The starting design was an 87-residue minibinder set against a glyoxalase/bleomycin resistance protein/dioxygenase from the Terrabacteria group.

Target: MTDSPAPGLHLQPMVHVQQMEPAVAFYEALGATVLHGSRDGDFVMLRIGDSQLGLLAHPPNPEQNEGTVELNFDTADDLAAVQTRLAAAGVTIVAPANDTGFGQQLQVATPDGLLVKINRLEPDRYR

Starting design: MKYTAERIKRAFEEIMKEYDADIKESEDKIMLVVFLDGFPLMSIQGIKEGDLYAVKRMYNSHGIFAGPGTWEKAQRIKAKFKEYLNQ

Backbone model:
Amino acid sequence: MTDSPAPGLHLQPMVHVQQMEPAVAFYEALGATVLHGSRDGDFVMLRIGDSQLGLLAHPPNPEQNEGTVELNFDTADDLAAVQTRLAAAGVTIVAPANDTGFGQQLQVATPDGLLVKINRLEPDRYR
Amino acid sequence: MKYTAERIKRAFEEIMKEYDADIKESEDKIMLVVFLDGFPLMSIQGIKEGDLYAVKRMYNSHGIFAGPGTWEKAQRIKAKFKEYLNQ
Repeated sequence: MTDSPAPGLHLQPMVHVQQMEPAVAFYEALGATVLHGSRDGDFVMLRIGDSQLGLLAHPPNPEQNEGTVELNFDTADDLAAVQTRLAAAGVTIVAPANDTGFGQQLQVATPDGLLVKINRLEPDRYR
Repeated sequence: MKYTAERIKRAFEEIMKEYDADIKESEDKIMLVVFLDGFPLMSIQGIKEGDLYAVKRMYNSHGIFAGPGTWEKAQRIKAKFKEYLNQ
């Protein structure tokens, strides 16, 4: 990866689970703590060391090409600039940087065809 | 399948009768953003392909859900949208 190791992209995988509470308890046993979300809700963000892991208590969405485990990244970087840099490096762009209504999302693929999503949330869009 | 802008907007407006939502337009897409308790729940996007639009992207929000049942509500809204789109 040609990106700076500093504040660029931050790994933030998402895992689809059948039931939120047992899943949260499992990751808490591994040392995670809840950052956001409710243990009886559909989404929880966990912190494990310096990393984040999201849990989604619903099936993967095939309309978004989701698998059970999704490799997501979070960033404050401008996604148009990220896209330009990644395309120049030969990364396959699956969906160009795009307004999701919540912020921006860029979708790329690994050489093996695994979908990777890169999100920049823009909280000032909330009501 | 592809639709006119008017048909997509009509389906969005039917959703807006029941849900707190905004329509947003840009040069190449028409988007509905649906809110639950002030937080974004989901968005539905019609992407311009020539003179028509294809519904290709239905995002669920990450990180800010309002509690149990939000996934089911989003799925119901998607189903209602598809029903209205075919009327």

The binder's strands lay against the target's N98–F102 loop and its terminal Y126 and R127. The loop after the fourth strand reached target L56, and the second helix met target D42, H58 and P59. All structures and binding outcomes here were computed, and none was measured.

## Round 1: D20W + P40F + G69Y

Binder D20 formed a salt bridge with target R127, P40 rested on target F102 and Y126, and G69 grazed target D42. Carrying these mutations, the binder was predicted to attach less firmly, and they were dropped. No reliable pose emerged. Crowding by any of the new aromatic rings could have contributed.

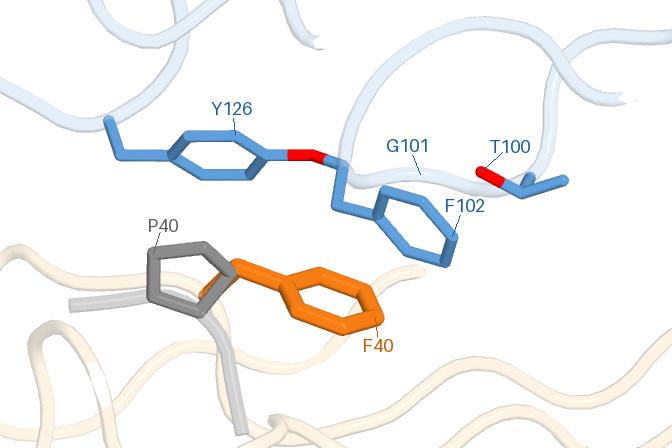
P40F beside target T100, G101, F102 and Y126, with the old side chain gray, the new one orange and target residues blue. The close-ups each come from a single predicted structure, whose polar contacts are dashed; the text counts only contacts that most of the models share.

## Round 2: G38F + H62M

Binder G38 shared a backbone hydrogen bond with target R127, and H62 leaned on target L56. The pair was predicted to preserve affinity and was not kept. F38 only brushed target Y126 and R127, while M62 packed against target F43 and L56, perhaps offsetting the lost bond.

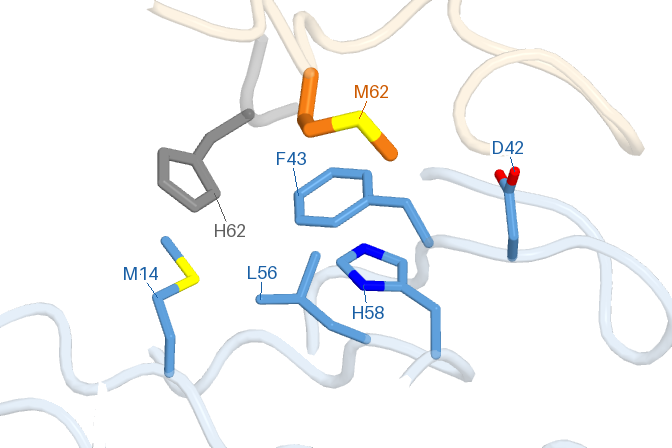
H62M near target M14, F43, L56 and H58.

## Round 3: P40Y + W71Q

Binder P40 sat against target F102 and Y126. W71 packed on target D42, H58 and P59, its backbone hydrogen-bonding to D42. Together, the mutations appeared to disfavor predicted binding strongly and were discarded. The complex could not be placed with confidence, and either altered patch might have been responsible.

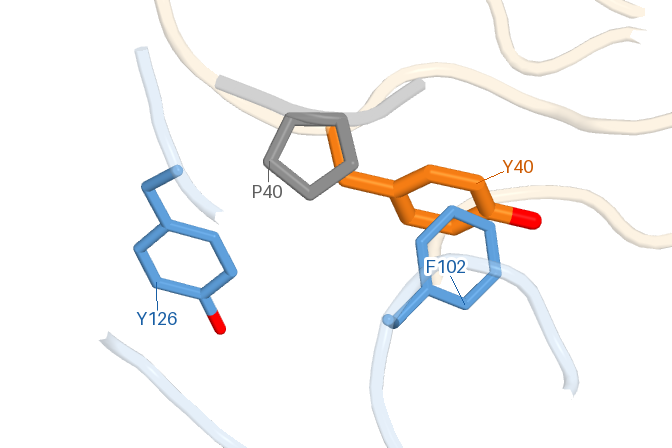
P40Y laid onto the earlier pose, beside target F102 and Y126.

## Round 4: K29R + M31Y + W71Q

Binder K29 hydrogen-bonded to target N98 and the D99 backbone, M31 covered target T100 and G101, and W71 lay on target D42, H58 and P59. Predicted binding trailed far behind that of the working design, which stood. The pose was again uncertain. Sharing W71Q with round 3 suggested that glutamine could not replace the broad indole ring.

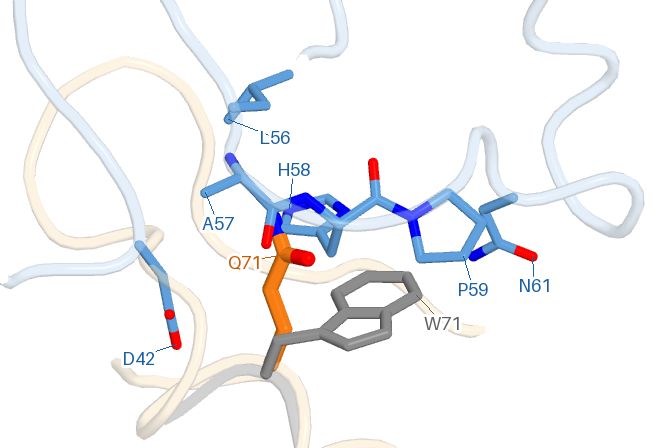
W71Q laid onto the earlier pose, near target D42, H58 and P59.

## Round 5: L41F + S43H + G63A

Binder L41 had no lasting target contact, S43 hydrogen-bonded to the target T100 backbone, and G63 skimmed target F43. The variant seemed, by prediction, to bind less strongly and was set aside. It gave no dependable pose. Histidine may have been too large for the serine's place, though no mutation was tested alone.

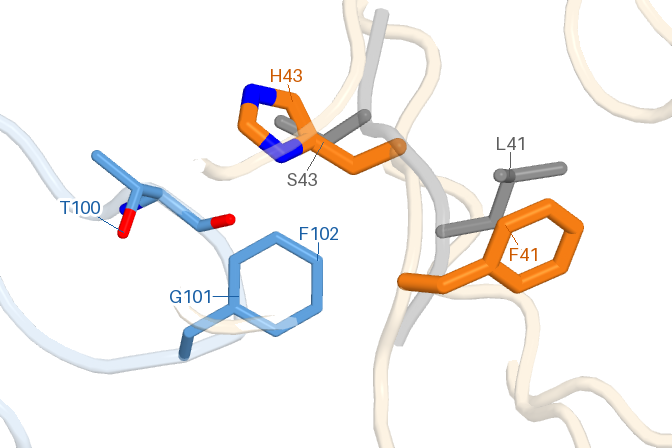
S43H and L41F near target T100, G101 and F102.

## Round 6: E27P + K73A

Neither binder E27, in a loop, nor K73, in the second helix, touched the target consistently. With both replaced, the binder was expected to attach about as firmly, and the working design stayed. The new residues also remained clear of the target, probably explaining the indifference.

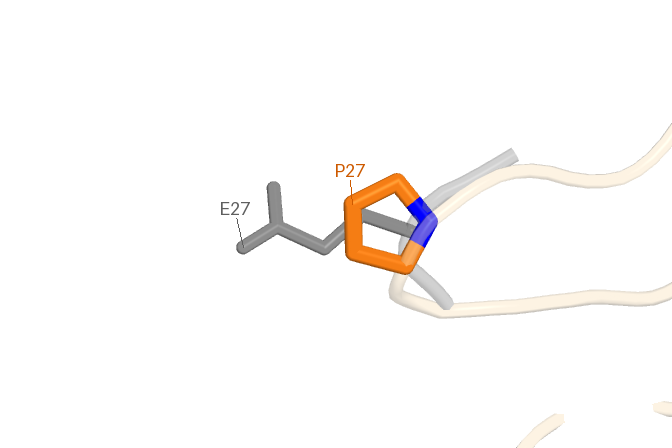
E27P, with no target residue close enough to draw.

## Round 7: L41Y + W71E

Binder L41 made no regular target contact, whereas W71 spanned target D42, H58 and P59. The pair was predicted to reduce affinity sharply and was rejected. No trustworthy pose resulted. Glutamate would remove the ring and bring negative charge near target D42, although L41Y may also have mattered.

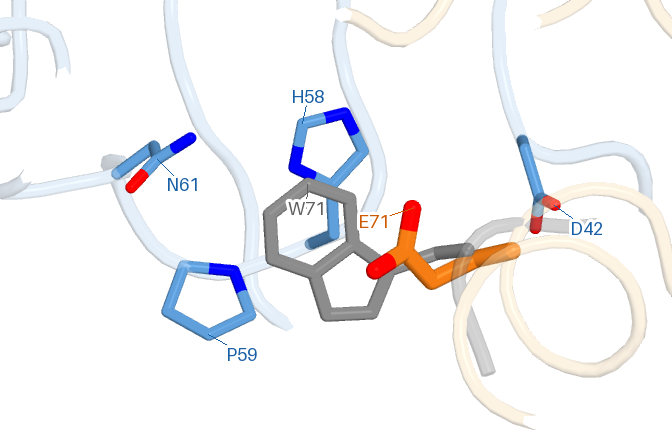
W71E near target D42, H58, P59 and N61.

## Round 8: R57E + G69I

Binder R57 hydrogen-bonded to target N98, and G69 lightly touched target D42. Together, the mutations appeared neutral for predicted binding and were not retained. E57 sat near the like-charged target E63, and I69 grazed target D40–D42. New packing by binder M58 and N60 on target T100 and F102 possibly balanced losses at binder Q45, S61 and H62.

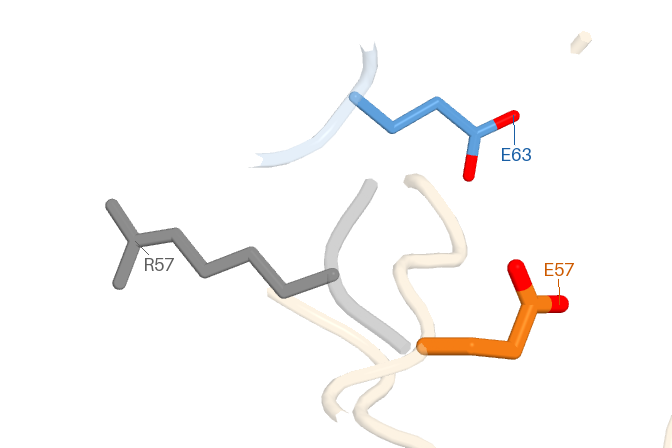
R57E near target E63, with the old binder laid onto the new pose.

## Round 9: D22S + Q45M + K82F

Binder D22 and K82 formed salt bridges with target R127 and E63, respectively, and Q45 hydrogen-bonded to the target D99 backbone. Computed binding resembled that of the working design, which remained. S22 hydrogen-bonded to target R127, M45 and F82 contributed little contact, and binder K24 paired with target D99. The original salt bridges therefore looked replaceable.

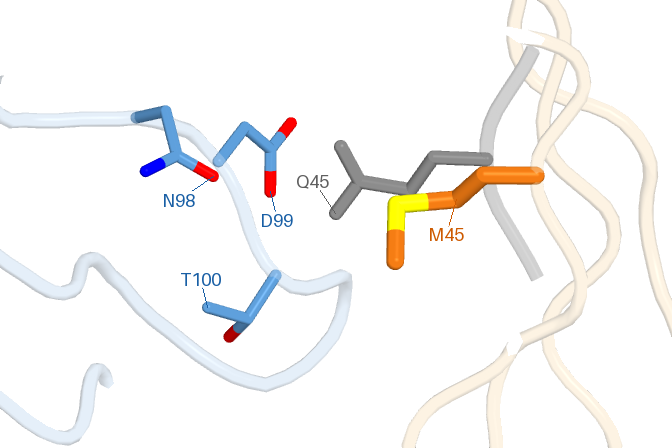
Q45M beside target N98, D99 and T100.

## Round 10: F35Q + G63R

Binder F35 packed against target R127, and G63 just reached target F43. The variant was predicted to bind more strongly and became the working design. R63 hydrogen-bonded to target Q12 and packed on target M14, F43 and N119. Q35 lost contact, and the salt bridges from binder D20 and D22 to target R127 disappeared. Arginine's long reach into a previously little-used surface was the likelier source of the gain.

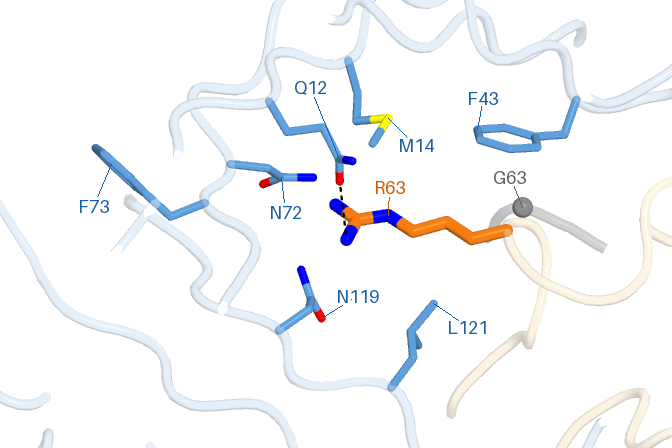
G63R among target Q12, M14, F43 and N119.

## Round 11: F39N + T70A

Binder F39 rested on target Y126, and T70 hydrogen-bonded to target D42 through both backbone and side chain. Carrying the pair, the binder was predicted to hold about as firmly, and neither mutation was adopted. N39 and A70 only grazed those partners. The contacts did not explain why this cost so little.

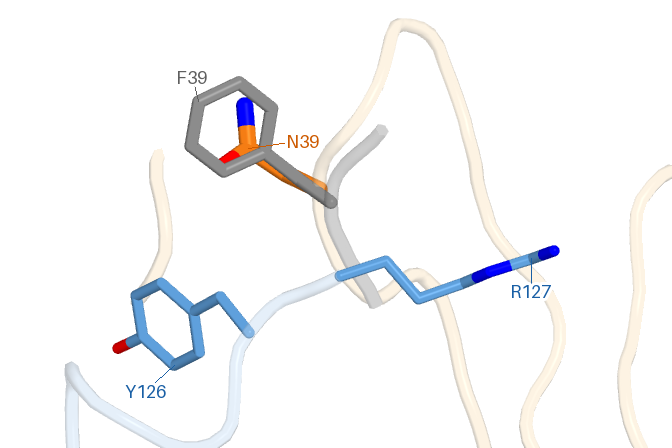
F39N beside target Y126 and R127.

## Round 12: S61E + H62Y

Binder S61 touched target F102, while H62 packed on target F43, L56 and H58 and hydrogen-bonded to H58. The pair was predicted to reduce affinity and was dropped. E61 still met target F102, and Y62 kept target F43 and L56 but lost H58. That loss, or the added negative charge, may have outweighed contacts regained at target R127.

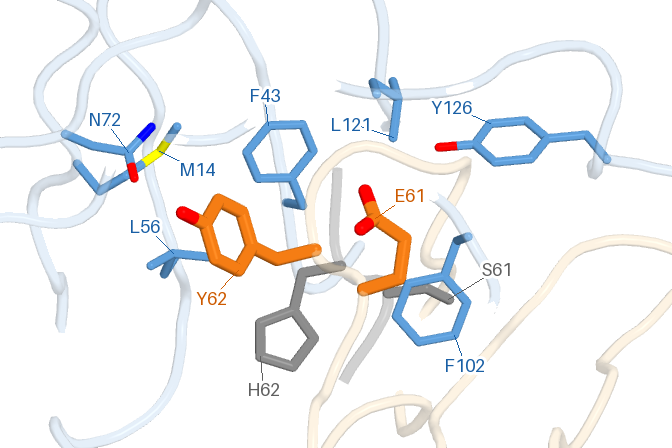
H62Y and S61E near target F43, L56 and F102.

## Round 13: G69D + W71S

The backbones of binder G69 and W71 hydrogen-bonded to target D42. W71 also packed on target D42, H58 and P59 and hydrogen-bonded to H58. The combination appeared highly unfavorable for predicted binding and was discarded. Its pose was unresolved, as with every tryptophan replacement so far. An aspartate beside target D42 may have added repulsion.

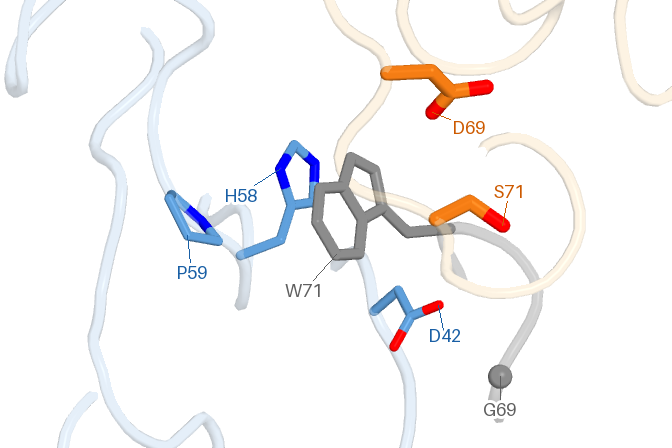
W71S and G69D laid onto the earlier pose, near target D42, H58 and P59.

## Round 14: M31A + M42F + E72D

Binder M31 packed on target G101, while M42 and E72 brushed target F102 and D42, respectively. Modelled binding fell below that of the working design, which was kept. A31 and D72 lost contact, and F42 added none. Binder A66 left target F43, and W71 lost its packing on target P59 and its bond to H58, suggesting loosening across several patches.

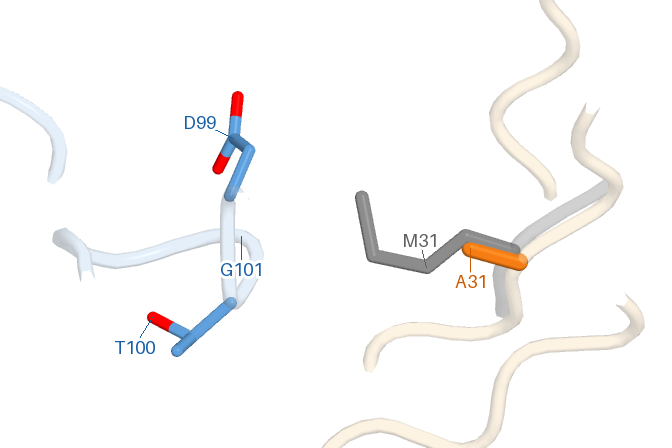
M31A beside target D99, T100 and G101.

## Round 15: F39R + H62N + I64P

Binder F39 lay on target Y126, H62 on target F43, L56 and H58, and I64 on target L121 and Y126. The variant seemed, by prediction, to bind about as strongly and was not carried forward. In a shifted pose, R39 packed on target R127 and hydrogen-bonded to its backbone, P64 met target H36 and Y126, and N62 made only glancing contacts. Gains and losses apparently cancelled.

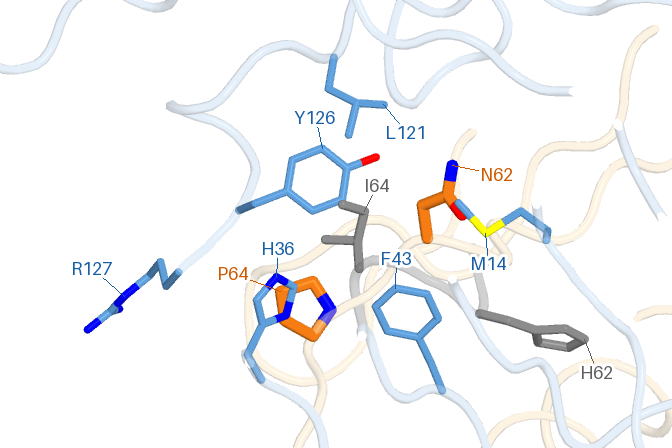
I64P and H62N near target H36, F43 and Y126, with the old binder laid onto the new pose.

## Round 16: F39N + S61K + H62Y

Binder F39 touched target Y126, S61 touched target F102, and H62 sat against target F43, L56 and H58. Carrying these mutations, the binder was predicted to attach much more firmly, and it became the working design.

The pose shifted. K61 packed on target L56 and formed salt bridges with target E66 and E70. Y62 hydrogen-bonded to target Q12 and nestled against Q12, M14, M45 and L121. N39 packed on target Y126 and hydrogen-bonded to the R127 backbone.

F39N and H62Y had each appeared earlier in combinations without a gain. Lysine's attraction to the acidic pair may have drawn the loop into a position that suited tyrosine, but S61K was never isolated.

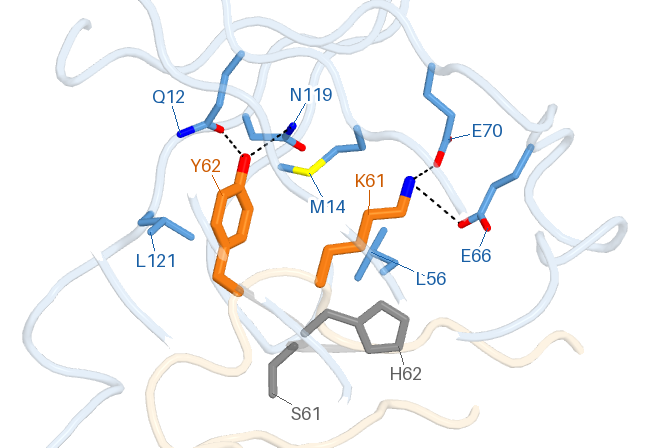
H62Y and S61K among target Q12, M14, E66, E70 and L121.

## Round 17: V33I + R63E

Binder V33 packed on target G101, and R63 now hydrogen-bonded to target H58. The pair was predicted to reduce affinity greatly and was rejected. I33 kept its contact, while binder E63 lay on target F43 without the hydrogen bond. Binder M31, R57 and Y62 also lost contacts. Charge reversal near an acidic surface seemed the likelier cause, though V33I could not be excluded.

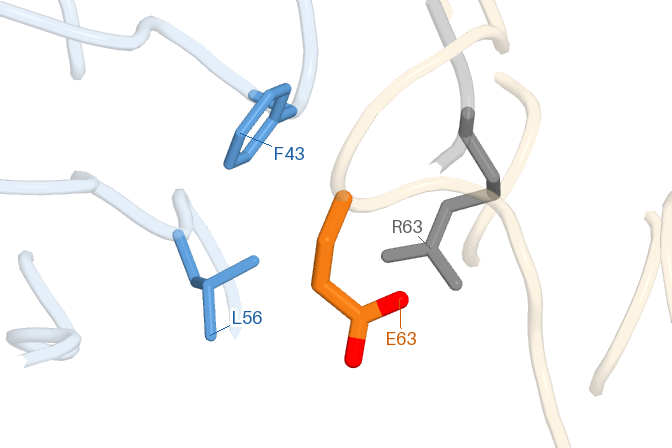
R63E near target F43 and L56, with the old binder laid onto the new pose.

## The final design

The best design came from round 16 and carried F35Q + F39N + S61K + H62Y + G63R. It had a confidently modelled interface and was predicted to bind far better than the start.

Final design: MKYTAERIKRAFEEIMKEYDADIKESEDKIMLVVQLDGNPLMSIQGIKEGDLYAVKRMYNKYRIFAGPGTWEKAQRIKAKFKEYLNQ

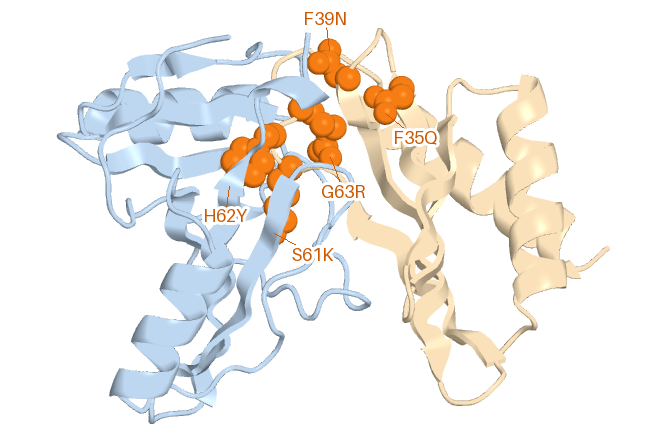
The final complex, with the target pale blue, the binder pale orange and side chains differing from the start as orange spheres.

The predictions favored a binder loop with lysine at 61 for target E66 and E70, tyrosine at 62 for the patch around target Q12 and M14, and arginine at 63, finally bonded to target H58. These worked as a set, with asparagine at binder 39 reaching the target R127 backbone. They also favored keeping binder W71 on target D42, H58 and P59, and M31, P40 and S43 along the target's D99–F102 stretch. The starting salt bridges to target R127 appeared dispensable.

Judged from combined mutations, the changes to avoid were smaller polar residues at binder 71, acidic residues at 61 or 63, and aromatic rings at 40 or 41.